# Side-chain variation at the interface of a minibinder and a bacterial lipoprotein domain

The starting design is an 84-residue minibinder that lays one of its strands alongside a strand of the target and covers the adjoining surface with its first helix. The target is a bacterial ABC-type transport auxiliary lipoprotein component domain-containing protein.

Target sequence: MRKMTKVFLCALPVLASGCSFSNPNVVLSDNIRTVKINAFSNKTVLYGLEDKLFQKLNDALMEDGRLVPASANADALLIGDITRYELIPLSFDANGVVEEYKLWIEADLRFTETATGKALCEESSIPIDVRYNPPGSTRPGAIIETEQNAQDRAIDELVSEIVYLLLRNR

Starting binder sequence: SLEALLITAAARAFRRFREEQKAKGGSLKVARAIVRVDDDGDVEDYRVDFNLDENSFSFVSPDGRYRVFYVYQDGDRHYLEERQ

Backbone model:
Amino acid sequence: MRKMTKVFLCALPVLASGCSFSNPNVVLSDNIRTVKINAFSNKTVLYGLEDKLFQKLNDALMEDGRLVPASANADALLIGDITRYELIPLSFDANGVVEEYKLWIEADLRFTETATGKALCEESSIPIDVRYNPPGSTRPGAIIETEQNAQDRAIDELVSEIVYLLLRNR
Amino acid sequence: SLEALLITAAARAFRRFREEQKAKGGSLKVARAIVRVDDDGDVEDYRVDFNLDENSFSFVSPDGRYRVFYVYQDGDRHYLEERQ
Repeated sequence: MRKMTKVFLCALPVLASGCSFSNPNVVLSDNIRTVKINAFSNKTVLYGLEDKLFQKLNDALMEDGRLVPASANADALLIGDITRYELIPLSFDANGVVEEYKLWIEADLRFTETATGKALCEESSIPIDVRYNPPGSTRPGAIIETEQNAQDRAIDELVSEIVYLLLRNR
Repeated sequence: SLEALLITAAARAFRRFREEQKAKGGSLKVARAIVRVDDDGDVEDYRVDFNLDENSFSFVSPDGRYRVFYVYQDGDRHYLEERQ
């Protein structure tokens, strides 16, 4: 947990760079304006994660506007893999019923310039975890969520990280 | 998922083993248990090692990795922390 937290925290300086990198005279390297997004390959046992990611990532890029999804003839290609999905019980009540889970997702991505095949960004083992309390949890102060809601939160965080990586100084 | 079911079953078995040793005044600190997991009708047995001195259980997961979980108790609730 600390190692993953430190990885996320070590990425925070890039967040500041991401915010400031929208200066008007800096465009994405090599005039990259459009991206073809392929659905990520799902190497996990949980069906549907790649569809959630695909939809939310397209929506996030359209909302941002600096890099626009395109169906064909795009300046760049984004591909990747969802490589890990795991629910890890973190605590149990007096009856041995799980009160809290850690939901863990990992993904790889490759962002390449279409004309050259040049790698614009390549990241491995992007880790996202969220904690949630399943229905029936009696933990004081708990916010009860379904696994599906927790998956949506985790995918939202993954989308934010991917968008950041695609748009940082590249 | 199979891993979540195994972790849950192992934690429950560890809790029972600990309580049995306390109740009997037992001095057994290390044991190996067979933990049965029923994944939607697919029943499999796993070997889980218990260590009462460390308050931990460990096993080889279905994907072949060795995993260790520490167990902490606060009142009637139990918490897990995986060793990294």

In binder strand 5, His78 and Leu80 form backbone hydrogen bonds with target Phe92 and Leu90, respectively. Helix 1 rests on target Leu87, Pro89 and Phe92, while binder Arg67 and Arg77 form salt bridges with target Glu86 and Glu99, respectively.

Every binding outcome is computed from a predicted structure of the interface, and nothing is measured. Each round compares one substitution with the baseline, the best design up to that point.

## Strand 5 and the neighbouring helix

Round 1 introduces Leu80Arg in strand 5, and predicted affinity falls sharply. The leucine lies against target Phe92 while its backbone pairs with target Leu90; with arginine, the binder has no reliable modelled placement. A long, charged side chain probably suits this nonpolar surface poorly.

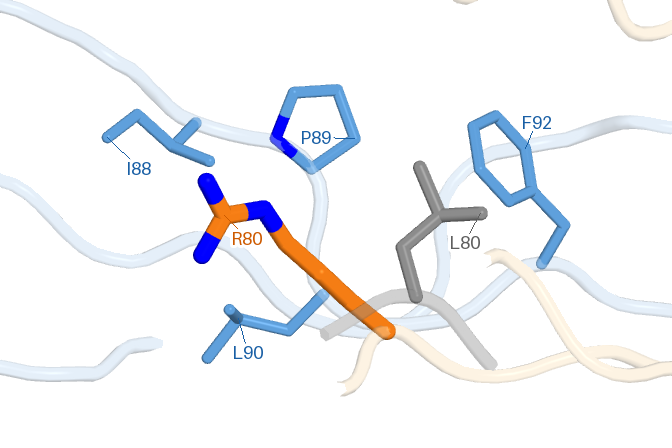
Binder Leu80Arg, with the old side chain in gray, the new one in orange, and target Ile88, Pro89, Leu90 and Phe92 in blue. Each close-up shows one of several predicted models, with close polar atoms joined by dashes; the text follows the consensus of the predictions, so the two can differ.

In round 2, the strand 5 variant Arg77Lys is predicted to bind more weakly. Lysine keeps the salt bridge to target Glu99, but loses arginine's hydrogen bond to target Thr138 and brings its charge near target Arg139. Positive charge alone appears insufficient, and the reach and broader hydrogen bonding of arginine may matter.

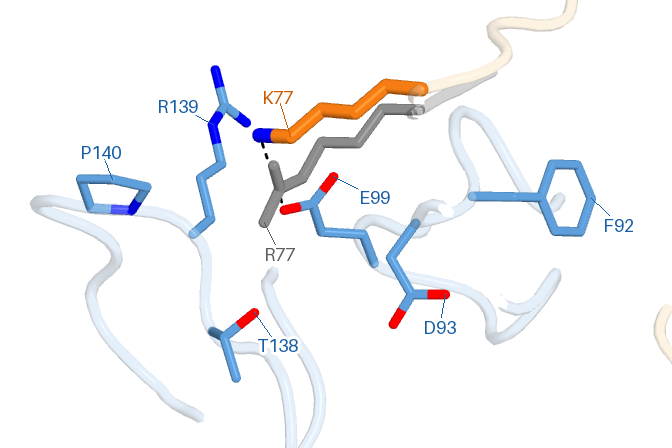
Binder Arg77Lys near target Glu99, Thr138 and Arg139.

Round 3 tests Glu82Ile, further along strand 5, and the predicted effect is strongly negative. The glutamate only grazes target Ile88, yet the isoleucine variant yields no dependable model of the complex. The contacts do not explain so large a loss.

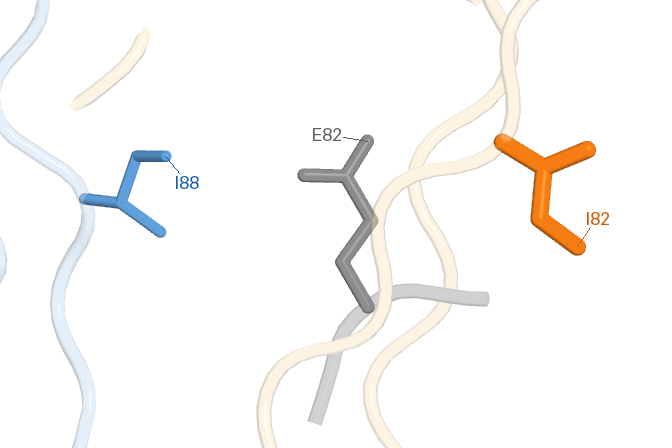
Binder Glu82Ile beside target Ile88, with the variant laid onto the baseline pose.

With Arg15Leu in helix 1, round 4 leaves predicted affinity essentially unchanged. Arginine donates hydrogen bonds to the backbone of target Asp93 and Ala94, whereas leucine makes no lasting contact. These loop bonds may add little because water can satisfy the same groups. The baseline keeps Arg15.

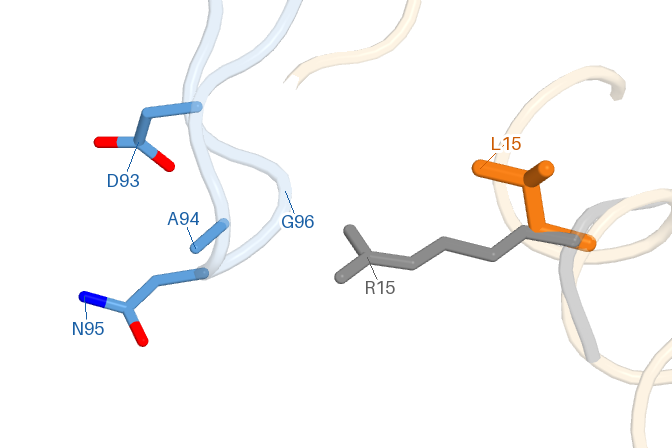
Binder Arg15Leu near target Asp93, Ala94, Asn95 and Gly96.

Round 5 makes His78Phe in strand 5, and predicted affinity rises. The backbone hydrogen bond to target Phe92 persists, and the new ring also settles against that residue and target Gly96. A less polar side chain plausibly covers this patch better, even though binder Asp76 loses its backbone bond to target Ala94. Phe78 enters the baseline.

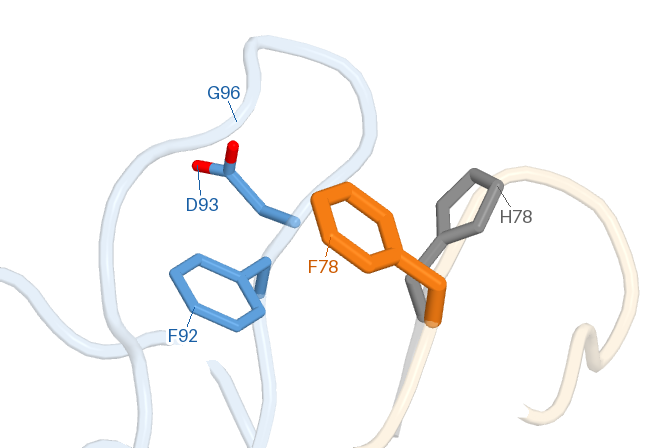
Binder His78Phe beside target Phe92, Asp93 and Gly96.

Next door, Arg77Trp in round 6 produces a large decrease in predicted affinity. The baseline arginine touches target Phe92 and Asp93, pairs with target Glu99 and hydrogen-bonds to target Thr138. With tryptophan, the binder's position becomes uncertain. The rigid, neutral ring cannot supply the salt bridge and may also fit badly.

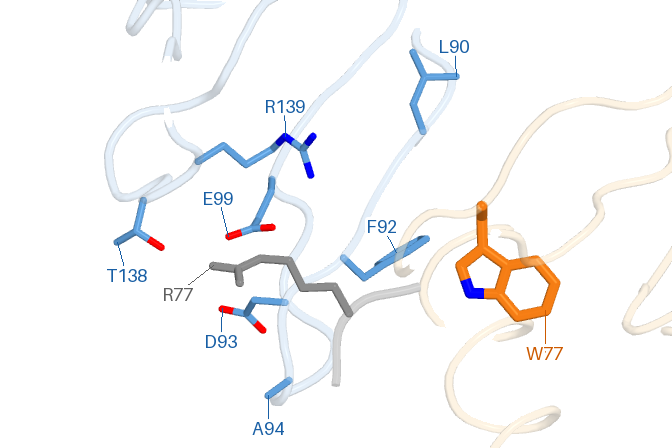
Binder Arg77Trp laid onto the baseline pose, near target Phe92, Asp93, Glu99 and Thr138.

## The helix face and the patch around target Phe92

Round 7 places Ala11Leu in helix 1, and predicted affinity decreases. Both side chains contact target Phe92, and the variant even gains some contacts elsewhere. However, binder Arg12 and Phe78 lose their hold on target Gly96, and binder Arg77 no longer touches target Asp93. This suggests that extra bulk shifts the helix and disturbs the surrounding fit.

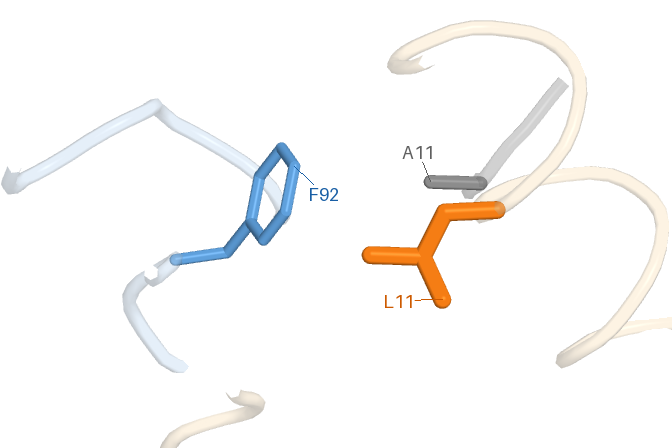
Binder Ala11Leu beside target Phe92.

In round 8, Arg15Met has a neutral predicted effect. Methionine gives up the arginine's hydrogen bond to the backbone of target Ala94 and finds no stable partner, while other contacts rearrange. As with leucine, the result suggests that this helix position contributes little to the interface. The substitution is not retained.

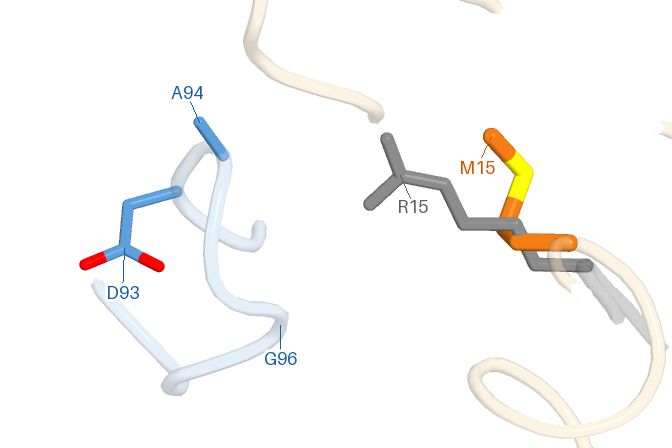
Binder Arg15Met near target Asp93, Ala94 and Gly96.

The Phe78Tyr variant of round 9 is predicted to bind about as tightly as the baseline. Tyrosine preserves both the backbone bond and the side-chain contact with target Phe92, but no longer meets target Gly96. The hydroxyl seems tolerated without adding anything, and Phe78 stays.

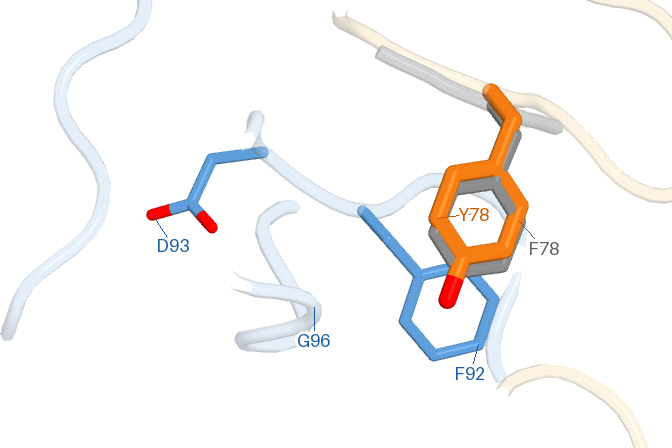
Binder Phe78Tyr beside target Phe92, Asp93 and Gly96.

Round 10 introduces Ala4Lys near the start of helix 1, with little change in predicted affinity. Lysine keeps alanine's contact with target Leu87 and extends to target Tyr101, while binder Thr8 loses touch with target Phe92. The gain and loss may offset each other, and the baseline stands.

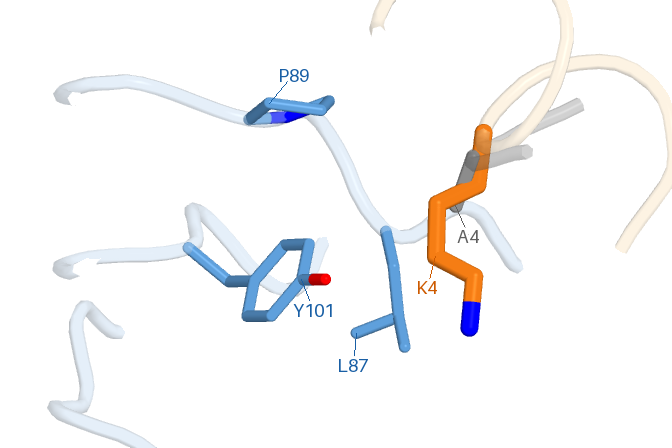
Binder Ala4Lys near target Leu87, Pro89 and Tyr101.

Ala4Met follows in round 11, and predicted affinity again holds level. The flexible, nonpolar chain reaches target Pro89 and Tyr101 as well as Leu87, but binder Thr8 once more parts from target Phe92. Position 4 apparently has room for long side chains without a net benefit, so Ala4 remains.

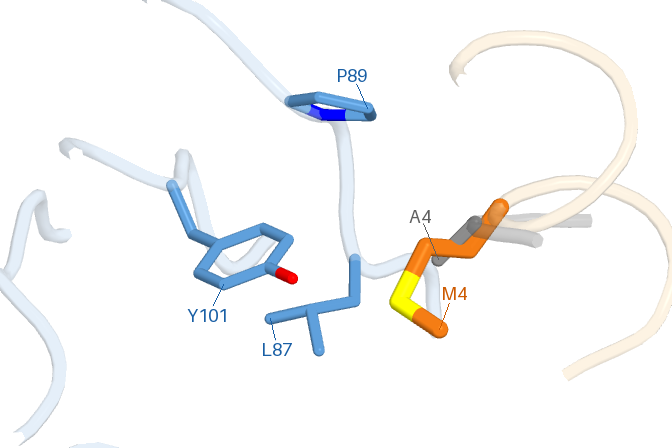
Binder Ala4Met near target Leu87, Pro89 and Tyr101.

## The binder's strands and the loop before strand 5

Round 12 makes Ala33Glu in strand 1, and the predicted effect is positive. Neither alanine nor glutamate consistently touches the target, so the contacts leave the gain unexplained. An indirect effect on the binder's fold or overall charge is possible. Glu33 joins Phe78 in the baseline.

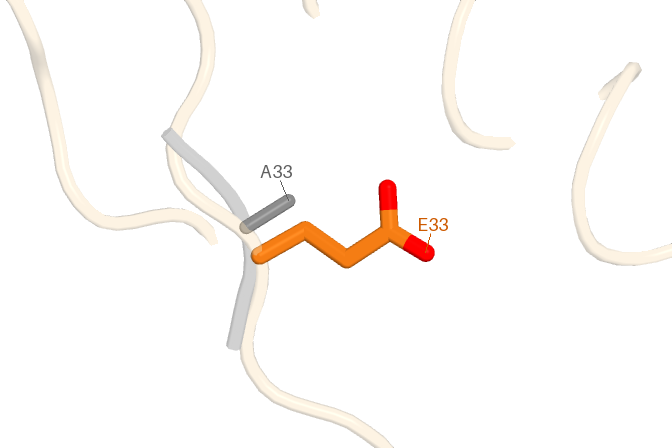
Binder Ala33Glu, with no target residue close enough to be drawn.

In round 13, Leu80Tyr is predicted to bind far more weakly. Leucine's backbone pairing with target Leu90 and its contact with target Phe92 give way to a poorly defined complex. Tyrosine and the arginine of round 1 are both larger and more polar than leucine, which suggests that the site favors a compact hydrophobic side chain.

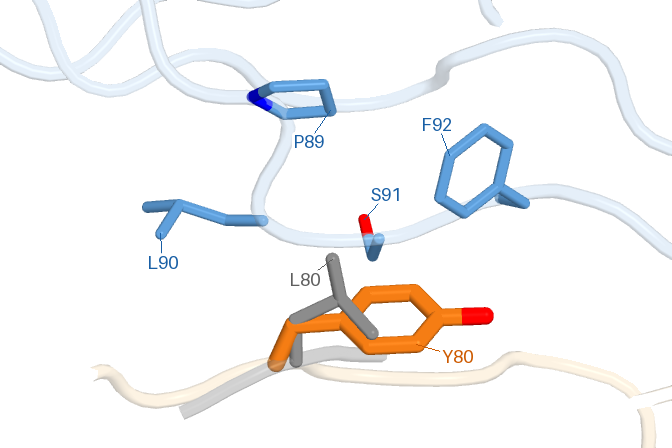
Binder Leu80Tyr beside target Pro89, Leu90, Ser91 and Phe92.

Round 14 tests Asp76Tyr in the loop leading into strand 5, and predicted affinity falls steeply. Aspartate sits against target Ala94 and, in this baseline, shares a backbone hydrogen bond with it. The tyrosine variant cannot be placed reliably. Aspartate often stabilizes turns, so a bulky ring may reshape this loop or crowd the target.

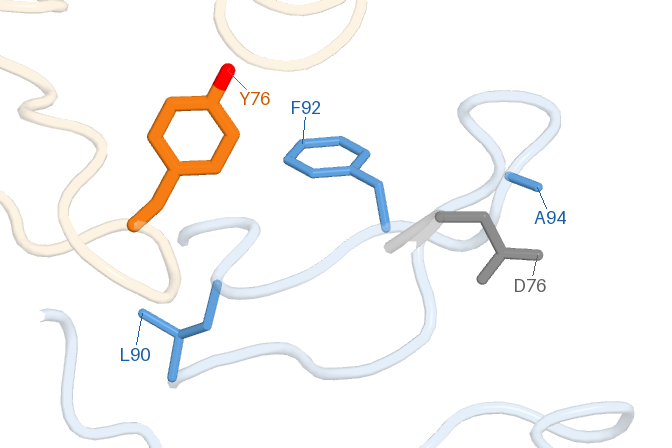
Binder Asp76Tyr laid onto the baseline pose, near target Leu90, Phe92 and Ala94.

## Along the target strand from Glu86 to Phe92

With Arg67His in strand 4, round 15 gives a strongly negative predicted effect. Arginine forms a salt bridge with target Glu86, whereas histidine keeps no persistent contact. Being shorter and mostly uncharged at neutral pH, histidine probably lacks both the reach and the charge for this pairing.

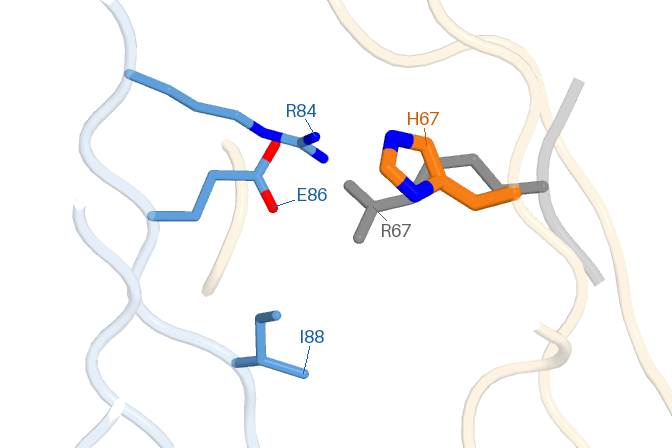
Binder Arg67His near target Arg84, Glu86 and Ile88.

Round 16 introduces Glu3Leu in helix 1, and the variant is predicted to bind more tightly. The glutamate holds its negative charge close to target Glu86. Leucine instead rests against target Glu86 and Ile88, and binder Ile7 also comes to touch target Ile88. Relief of repulsion and added nonpolar contact may both contribute, although binder Asp63 now lies near the same target glutamate. Leu3 is carried forward.

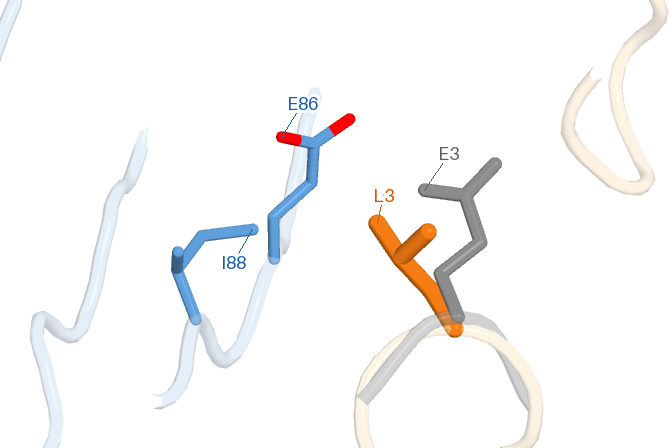
Binder Glu3Leu beside target Glu86 and Ile88.

In round 17, Arg67Ala makes predicted affinity decrease greatly. Alanine does not engage the target, and target Glu86 loses its salt bridges to both position 67 and binder Arg65. Binder Ala4 also leaves target Leu87, and a new pairing of binder Asp63 with target Arg84 does not compensate. Together with the histidine result, this points to Arg67 as an electrostatic anchor.

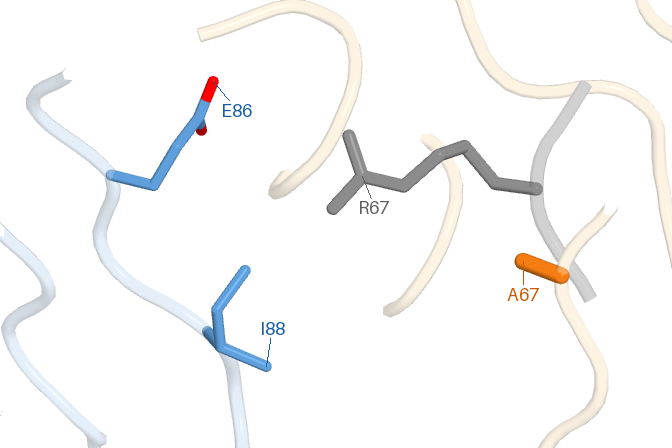
Binder Arg67Ala near target Glu86 and Ile88.

Round 18 tests Phe78Ile, and predicted affinity stays about the same. Isoleucine retains the backbone bond and side-chain contact with target Phe92 but misses target Gly96, and binder Ala4 loses contact with target Leu87. Since phenylalanine, tyrosine and isoleucine fare alike, nonpolar cover for target Phe92 seems to matter more than aromaticity or reaching the glycine. Phe78 is kept.

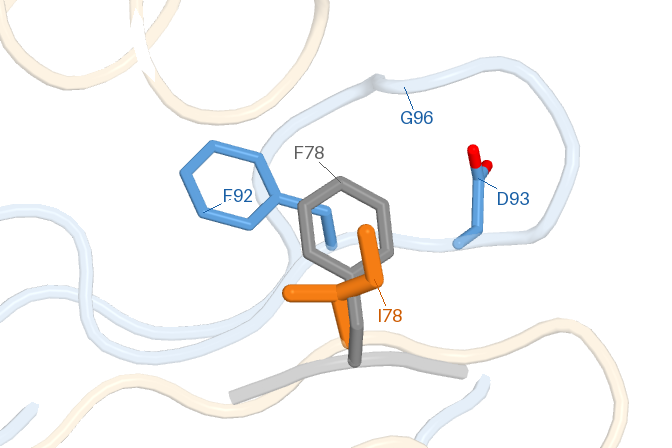
Binder Phe78Ile beside target Phe92, Asp93 and Gly96.

## The interface as a whole

The best design combines His78Phe, Ala33Glu and Glu3Leu. It is predicted to bind far more tightly than the starting design, and its interface is modelled with confidence.

Final binder sequence: SLLALLITAAARAFRRFREEQKAKGGSLKVAREIVRVDDDGDVEDYRVDFNLDENSFSFVSPDGRYRVFYVYQDGDRFYLEERQ

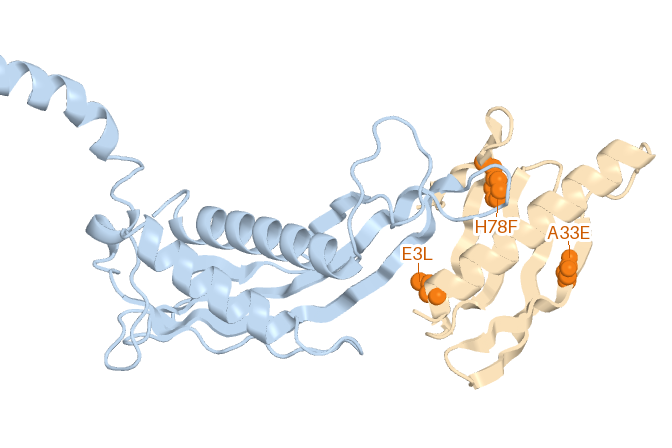
The whole final complex, with the target in pale blue, the binder in pale orange and the side chains that differ from the start as orange spheres.

The predictions favor a binder that pairs its backbone with target Leu90 and Phe92 and surrounds the phenylalanine ring with nonpolar side chains of suitable size: leucine at binder position 80, a small alanine at 11, and phenylalanine, tyrosine or isoleucine at 78. On either side, they favor arginines at binder positions 67 and 77, facing target Glu86 and Glu99. Leucine is preferred to glutamate at binder position 3, where the helix meets target Glu86 and Ile88.

They also favor keeping binder Asp76 in its loop, along with binder Glu33 and Glu82, whose value the contacts do not explain. Binder positions 4 and 15 tolerate the alternatives tried. The changes they disfavor are larger, more polar side chains at 80, added bulk at 11 or 76, and loss of either flanking arginine, even to lysine at 77.